Substitutions in a nanobody designed against phosphomevalonate dehydratase small subunit

The target is the small subunit of phosphomevalonate dehydratase: MGRLSQKIVLKAKAVSKGKAEGEAIVTKMPISITGGLNPYSGKIVEKGHELEGQNVAGKILVFPHGKGSTTGPWQFYVAYKRGNAPKAIINVKAEAVVAVSAIITNTPMVHMLEKNPLEVIETGDIVVVDAYNGIVEVTKKSKC

Starting nanobody, numbered sequentially along the chain: EVQLVESGGGLVQAGGSLRLSCVASGITISGNINAWYRQPPGNERDWVATIFLKFRVYADSVKGRFTVSRDNAKNTLYLQMNSLEPEDTATYYCWDDAGDIWGQGTLVTVSS

The two are predicted to dock like this:
């Protein structure tokens, strides 16, 4: 008997209002969202990052928190304007740079979910981020 | 040489107000990302508010009660805290992105 995909619903705190649905890409490593994302390709370019070389454009990007940046949020803004930014962000706990980057680009963003998103969400899951209602819905994929 | 110095913390009754200041020296903060964080006793440091250009972003727990602002002529970041509650008790830190530096913190205690 095949198993149906299960839907998990988690409460979350909004950082940037909006709603988006997409395929998740998940990492346990912090991301420099401004300096570690190539705005012209949508790929993570931070040397040594476990997602190095992976494209996050249009994904629901799930990671613990950002890192500081000397470039501010403008690289992320360029990615957004070129269609190369993630479509929503889930953090374990937000920090200043990612928070303001999400606001400037109208990117839906949540943090402080009632369960650790790094433990609930896996790369390839379909995720709805509803930052209007403070809800994350996770539809687990049946494939490996 | 580069410093951020917070001030304005203290003891205040619930429902009261405080204004925190963060004076920068050795670095110009206008145009940078600046933020306030807080560390409640026995807990981790939590993000509170960010200011960048005209944009201001707040954690949900403080939205509508706290206001972040900056006086570029005085090179000073502010946090106006209204309708304070006991759960706002924490050491408050300011931060500057370009220098990647923190102040030493100012303690805010909100009593019932």
């Amino acid at each position: 008997m095949g198993r149906l995909s299960q839907k998990i619903v988690l409460k979350a705190k909004a950082v940037s209002k909006g709603k988006a649905e997409g395929e998740a890409i998940v990492t346990k490593m912090p991301i420099s969202i401004t300096g570690g994302l190539n705005p012209y390709s949508g790929k993570i370019v931070e040397k040594g990052h476990e997602l190095e070389g992976q494209n996050v454009a249009g994904k629901i990007l799930v990671f613990p928190h950002g890192k500081g940046s000397t470039t501010g949020p403008w690289q992320f803004y360029v990615a957004y304007k070129r269609g190369n930014a993630p479509k929503a962000i889930i953090n374990v706990k937000a920090e200043a740079v990612v928070a303001v980057s999400a606001i400037i680009t109208n990117t839906p963003m949540v943090h402080m979910l009632e369960k650790n998103p790094l433990e609930v969400i896996e790369t390839g899951d379909i995720v709805v981020v509803d930052a209007y209602n403070g809800i994350v819905e996770v539809t687990k994929k049946s494939k490996c | 040489e580069v410093q951020l110095v917070e001030s304005g913390g203290g003891l205040v009754q619930a429902g009261g107000s405080l204004r925190l200041s963060c004076v920068a020296s050795g670095i110009t903060i206008s145009g940078n990302i600046n933020a306030w964080y807080r560390q409640p006793p026995g807990n981790e440091r939590d993000w509170v508010a960010t200011i960048f250009l005209k944009f201001r972003v707040y954690a949900d727990s403080v939205k509508g009660r706290f206001t972040v602002s900056r006086d570029n002529a005085k090179n000073t970041l502010y946090l106006q805290m209204n309708s304070l509650e006991p759960e706002d008790t924490a050491t408050y830190y300011c931060w500057d992105d370009a220098g990647d530096i923190w102040g030493q913190g100012t303690l805010v205690t909100v009593s019932s």

All structures and binding changes are computational predictions, not measurements.

The first variant, F55R/D97N/A98Y, alters binder F55 in CDR2, which rests against target I104, and two CDR3 residues, D97 and A98, which graze the target loop around T70. Should these substitutions be made, recognition of the target is predicted to deteriorate sharply. No reliable binding mode emerges. A charged arginine may suit the nonpolar I104 poorly, but its effect cannot be separated from the others.

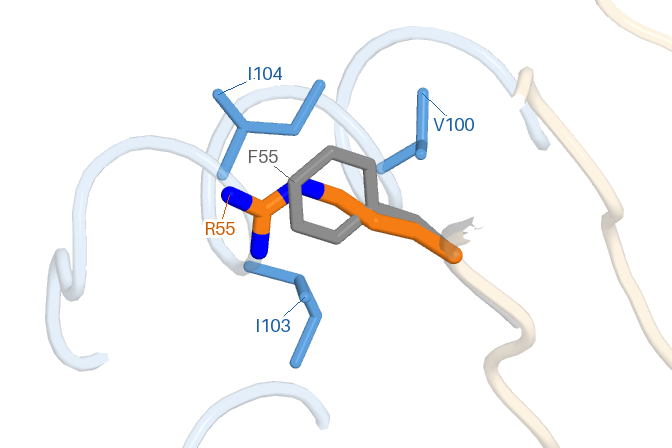
F55R near target V100, I103 and I104, overlaid on the parent pose, with the old side chain gray, the new one orange and target residues blue. These views use one predicted model apiece and draw its polar contacts as dashes; the discussion ignores those that don't recur across predictions.

W95Q/D97N pairs the same asparagine with replacement of binder W95, which lies against A96 and V97 of a target helix. This variant's predicted affinity decreases steeply, and its position on the target becomes uncertain. Glutamine plausibly offers too little nonpolar surface to replace the tryptophan ring, although D97N may contribute.

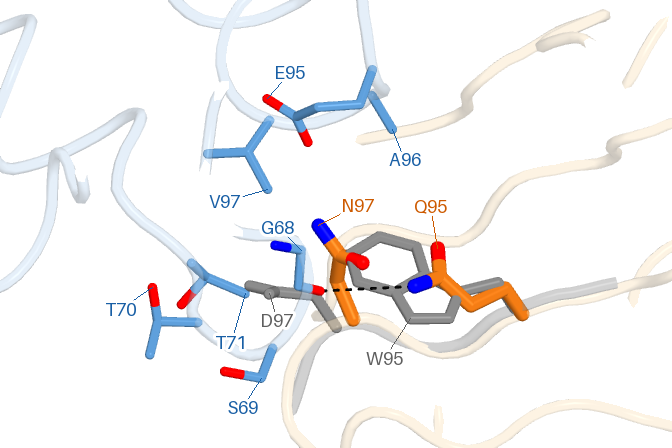
W95Q and D97N beside target S69, T70, A96 and V97.

I33V/F52V shrinks binder I33 in CDR1, which touches target G72, P73, V97 and V100, and binder F52, which touches target P73, W74, V100 and I104. Against the parent, it is predicted to be a much poorer binder. The complex cannot be modelled with confidence. Losing the phenyl ring probably leaves a gap where the target's P73 loop meets its helices.

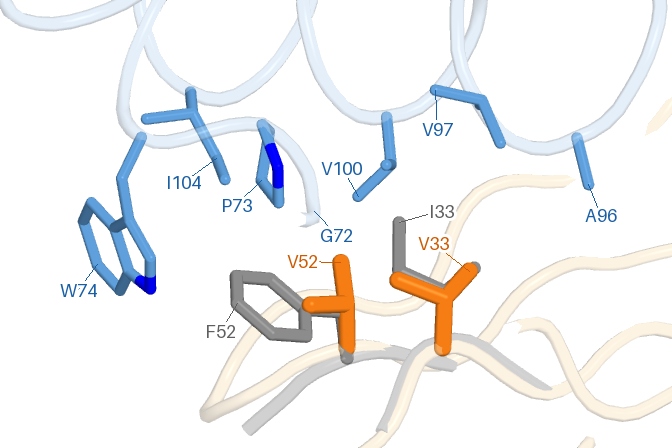
I33V and F52V overlaid on the parent pose near target P73, W74 and V100.

T50Y/F55A/D97Y replaces binder T50, which sits against target A96 and V100, along with F55 over target I104 and D97 at the edge of the target loop. For this combination, computed binding goes down heavily. No dependable pose remains. Two bulky tyrosines may crowd the interface, while alanine would cover little of target I104.

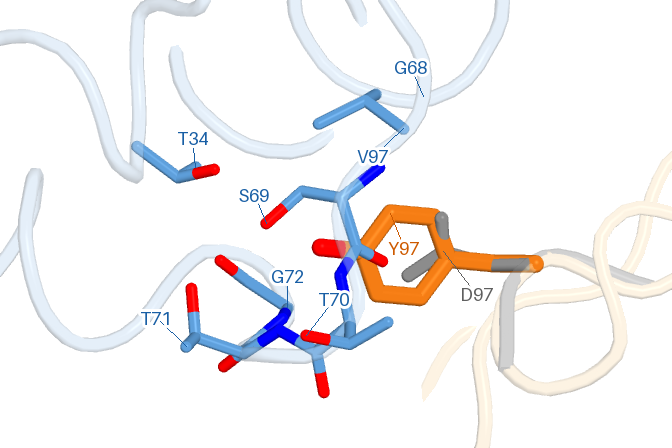
D97Y overlaid on the parent pose near target G68, S69, T70 and G72.

A35S/F55N introduces polar groups at binder A35, which just reaches target A96, and at F55, the partner of target I104. The variant is modelled as a far worse binder than the parent, without a well-defined orientation. Both substitutions may bury hydrogen-bonding groups against side chains that cannot satisfy them.

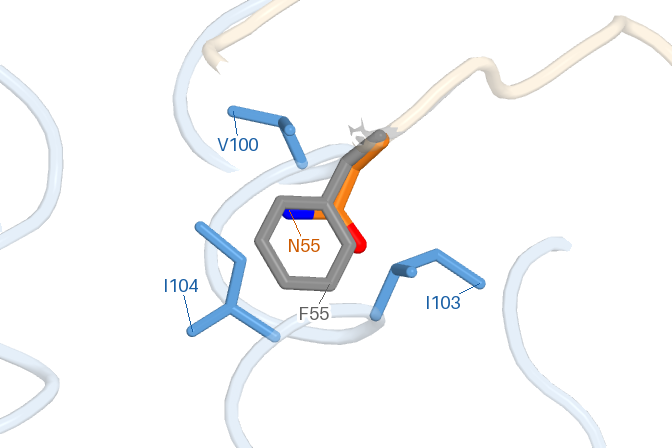
F55N overlaid on the parent pose near target V100, I103 and I104.

I33V/F52L/F55Y changes three binder residues that together cover the target surface from P73 to I104. With these substitutions, recognition is expected to deteriorate greatly, and the model finds no convincing complex. Leucine preserves hydrophobicity at binder position 52, but may not reproduce the flat face of phenylalanine.

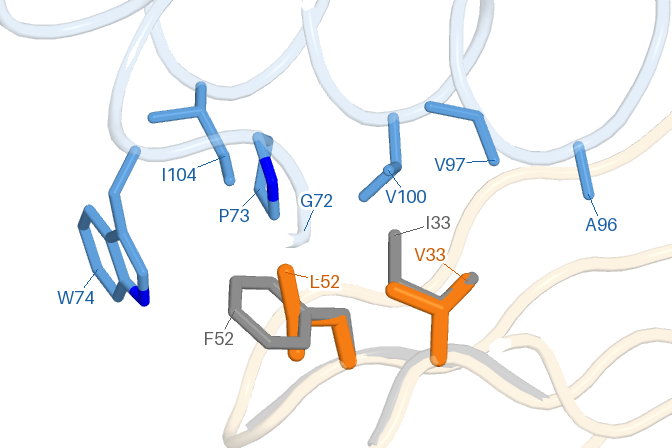
I33V and F52L overlaid on the parent pose near target P73, W74, V100 and I104.

K54G/D97N/G99E alters binder K54 and G99, neither in steady contact with the target, and D97, which brushes the target loop. The variant's computed affinity falls a long way, leaving no trustworthy pose. The parent's contacts do not explain so large a loss. Removing one glycine and adding another could reshape the binder's loops.

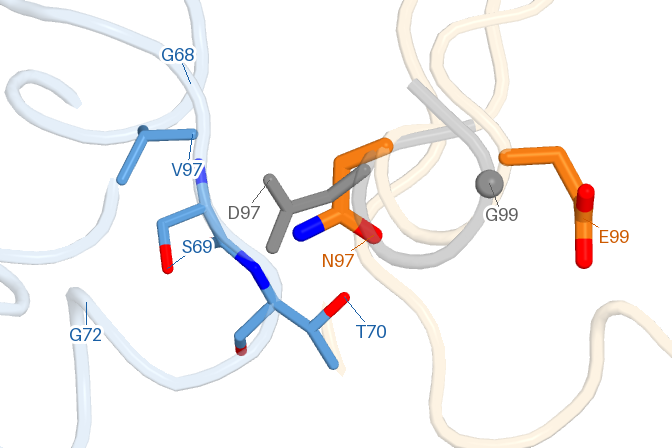
D97N and G99E near target G68, S69, T70 and G72.

I33V/F55Y/G99A trims binder I33 near target P73 and V100, adds a hydroxyl to the ring over target I104, and replaces the noncontacting binder G99. It is predicted to be a better binder than the parent, and becomes the new parent. Binder V33 retains target P73 and V100, Y55 retains target I104, and A99 makes no steady contact. In this model, binder D97 hydrogen-bonds to the backbone of target S69. Alanine may steady CDR3, but no single substitution can be credited. Since I33V and F55Y are tolerated here, the earlier losses with I33V/F52V and I33V/F52L/F55Y point toward position 52.

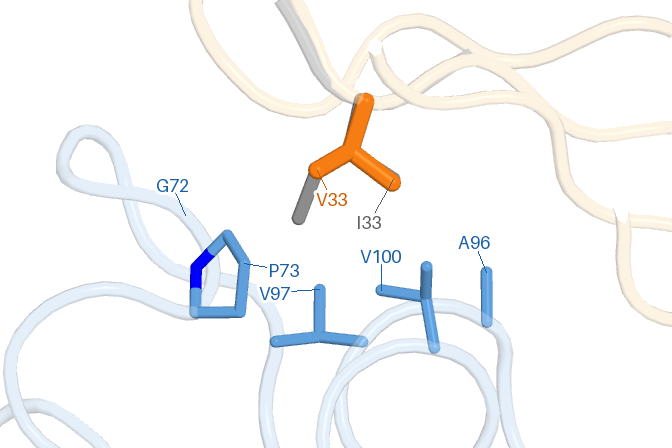
I33V beside target G72, P73, V97 and V100.

L53I/Y55F changes binder L53, which leans on target W74, and restores phenylalanine opposite target I104. Here predicted binding drops sharply, and the nanobody has no secure placement. Because F55 was compatible with the starting pose, suspicion falls on isoleucine, whose branch close to the backbone may fit poorly beside target W74.

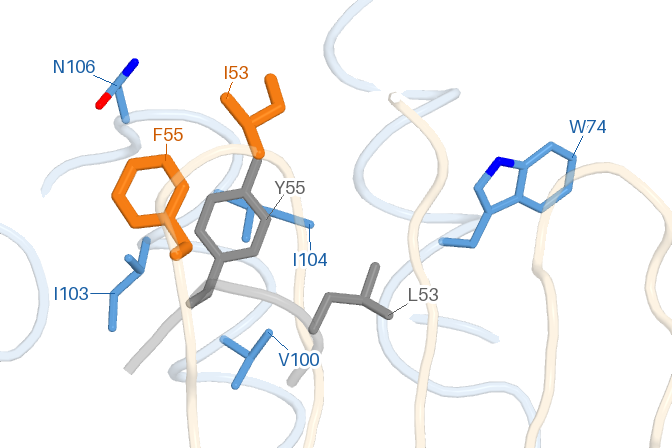
L53I and Y55F beside target W74, I103 and I104.

T50N/D97A replaces binder T50, against target A96 and V100, and D97, hydrogen-bonded to the backbone of target S69. The result is modelled as a much worse binder than the parent, with no credible binding mode. Alanine cannot make that side-chain hydrogen bond, and asparagine may be too polar for the helix face.

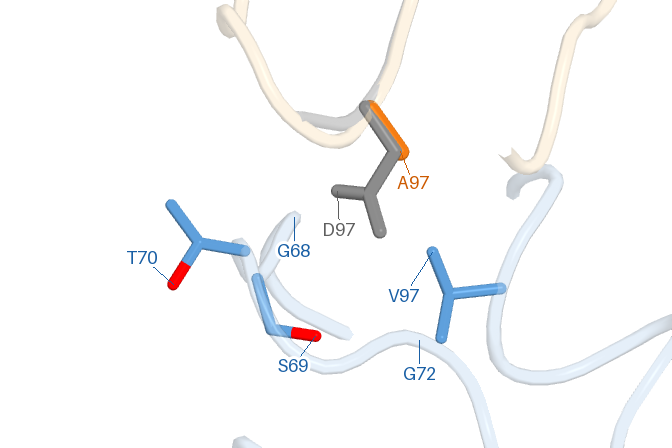
D97A overlaid on the parent pose near target G68, S69 and T70.

V33L/W95I exchanges two nonpolar binder residues, V33 against target P73 and V100, and W95 against target A96 and V97. Should both be replaced, recognition is predicted to worsen severely. The pose is again unresolved. As both replacements remain hydrophobic, shape probably matters, and the loss seen with W95Q/D97N is also consistent with a need for the broad tryptophan ring.

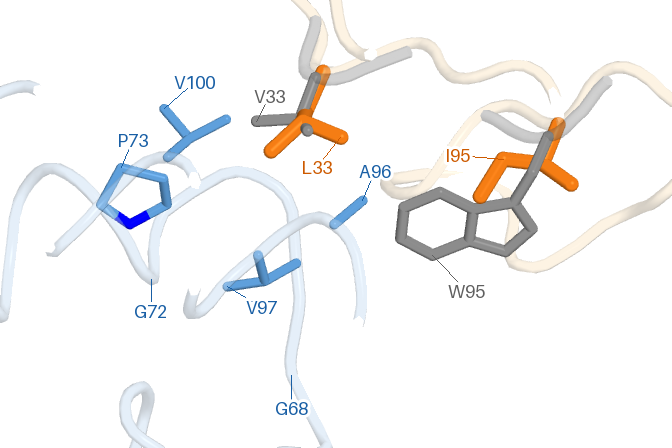
V33L and W95I beside target P73, A96, V97 and V100.

Y55I/V57I alters binder Y55, over target I104, and binder V57, which meets target A99, V100 and I103. This variant's modelled affinity decreases greatly, and no firm arrangement is found. The extra carbon at position 57 may crowd the helix, or isoleucine at 55 may cover it less well than a ring.

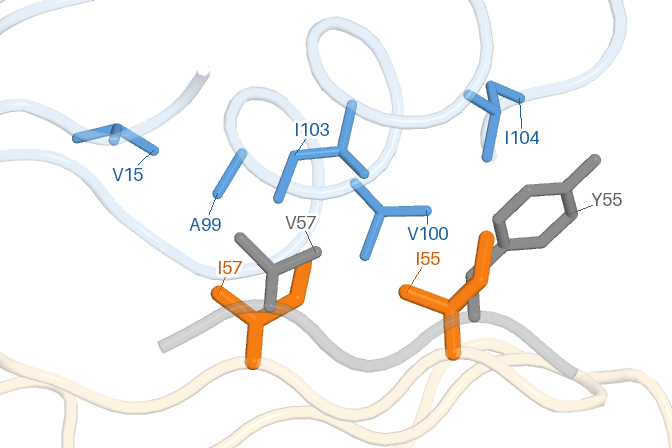
Y55I and V57I beside target A99, V100, I103 and I104.

F52I/L53I replaces binder F52, now touching target P73, W74 and V100, and its neighbor L53, also on target W74. Relative to the parent, the pair is expected to give a far poorer binder. The predicted interface is unreliable. Both positions have featured in earlier losses, suggesting that the surface around target W74 is selective about side-chain shape.

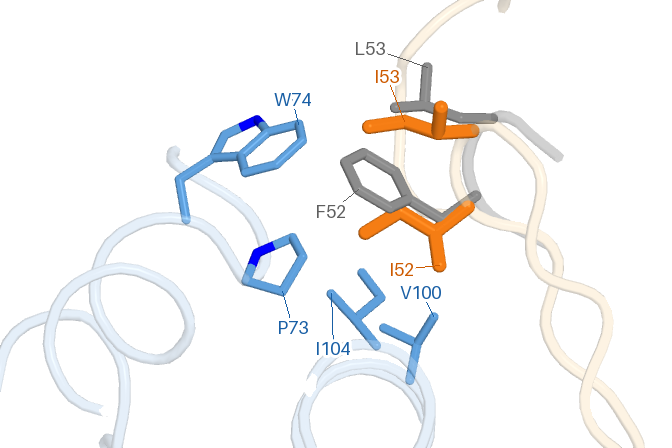
F52I and L53I overlaid on the parent pose near target P73, W74 and V100.

L53I/Y55W/D97E changes the binder's contacts with target W74, I104 and S69, respectively. For these three, computed binding goes down steeply, with no clear pose. Tryptophan may be too large and glutamate too long, but L53I also appears in two other weakened variants and could account for the result.

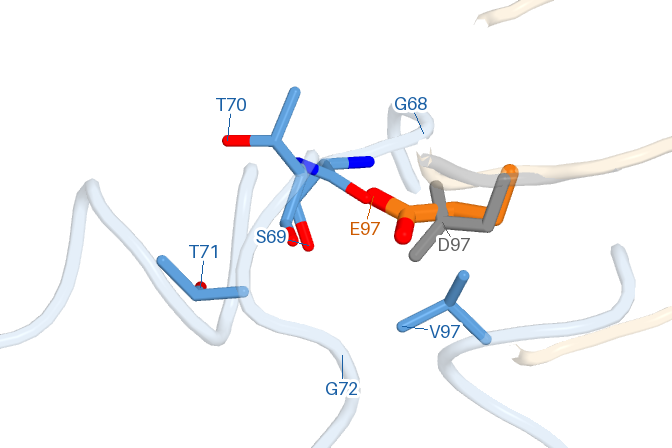
D97E overlaid on the parent pose near target S69, T70 and G72.

N34T/D100Q alters binder N34 in CDR1 and binder D100 in CDR3, neither of which touches the target consistently. The variant is predicted to bind better than the parent and is carried forward. Binder T34 still makes no steady contact, but Q100 now rests against target T70, and binder D97 gains a further hydrogen bond to target S69. Removing a nearby negative charge may help D97 settle against the loop, though an indirect contribution from T34 is equally possible.

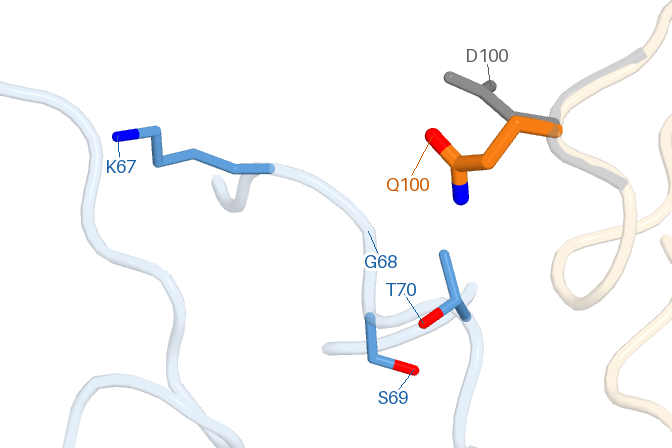
D100Q beside target K67, G68, S69 and T70.

A35I/Y55V/A98S replaces binder Y55 over target I104, together with A35 and A98, which only skim target A96 and T70, respectively. With this set, recognition is expected to deteriorate substantially. A pose persists, in which binder I35 presses on target A96, V55 reaches target I103 and I104, and S98 still skims target T70. However, binder V33 loses target V100, and framework Y37 loses both its packing and its hydrogen bond to the backbone of target A96. The larger I35 may wedge the helix away, so that added local contact costs more elsewhere.

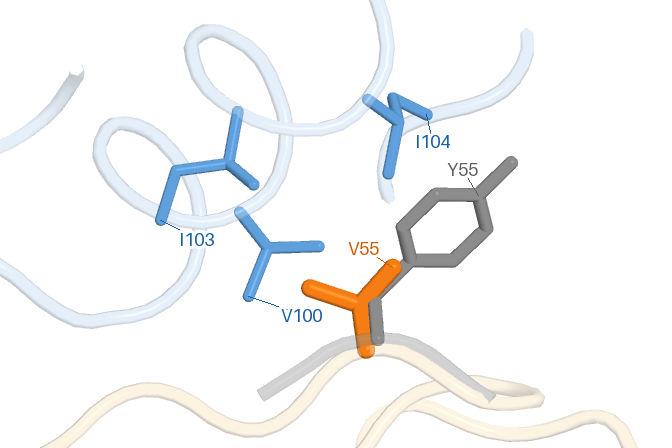
Y55V beside target V100, I103 and I104.

F52K/Y55G/D97R replaces the binder's rings over target P73, W74, V100 and I104, as well as D97, which now hydrogen-bonds to target S69 and the T70 backbone. Predicted affinity decreases drastically, and the complex is not confidently placed. Lysine would probably bury a charge, glycine leaves no side chain for packing, and arginine cannot accept hydrogen bonds as aspartate does.

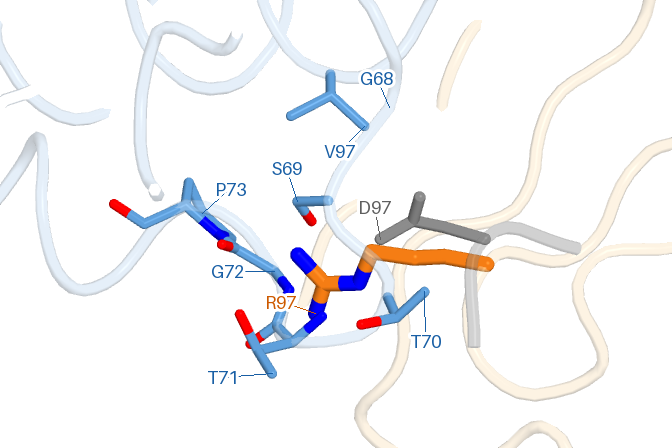
D97R overlaid on the parent pose near target S69, T70 and G72.

The best design overall carries I33V/N34T/F55Y/G99A/D100Q. It has a confidently modelled interface and is predicted to bind far better than the starting nanobody.

Its sequence is: EVQLVESGGGLVQAGGSLRLSCVASGITISGNVTAWYRQPPGNERDWVATIFLKYRVYADSVKGRFTVSRDNAKNTLYLQMNSLEPEDTATYYCWDDAAQIWGQGTLVTVSS

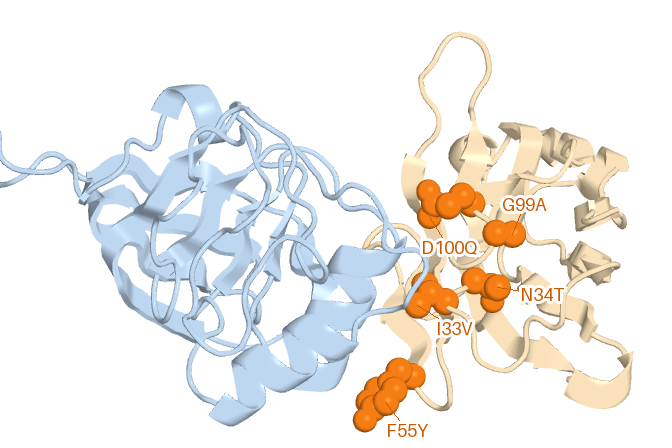
The whole final complex, with the target pale blue, the binder pale orange and side chains that differ from the start shown as orange spheres.

The predictions favor closely fitted, largely nonpolar coverage of the target helix from A96 to I104 and the neighboring P73 and W74. On the binder, this means tryptophan at 95, phenylalanine at 52, leucine at 53, tyrosine or phenylalanine at 55, and compact residues such as V33, A35, T50 and V57. Framework residues that were never varied also contribute: W47 covers target V15 and the start of the helix, Y37 hydrogen-bonds to the target A96 backbone, and D46 forms a salt bridge with target K93.

At the target's S69 and T70 loop, the models favor a short hydrogen-bond acceptor, binder D97, accompanied by neutral Q100. They disfavor variants that remove the rings at binder positions 52, 55 or 95, replace D97, put isoleucine at 53, add bulk at 35 or 50, or set polar groups against the nonpolar patch. Because every variant combines substitutions, these preferences remain inferences about individual positions.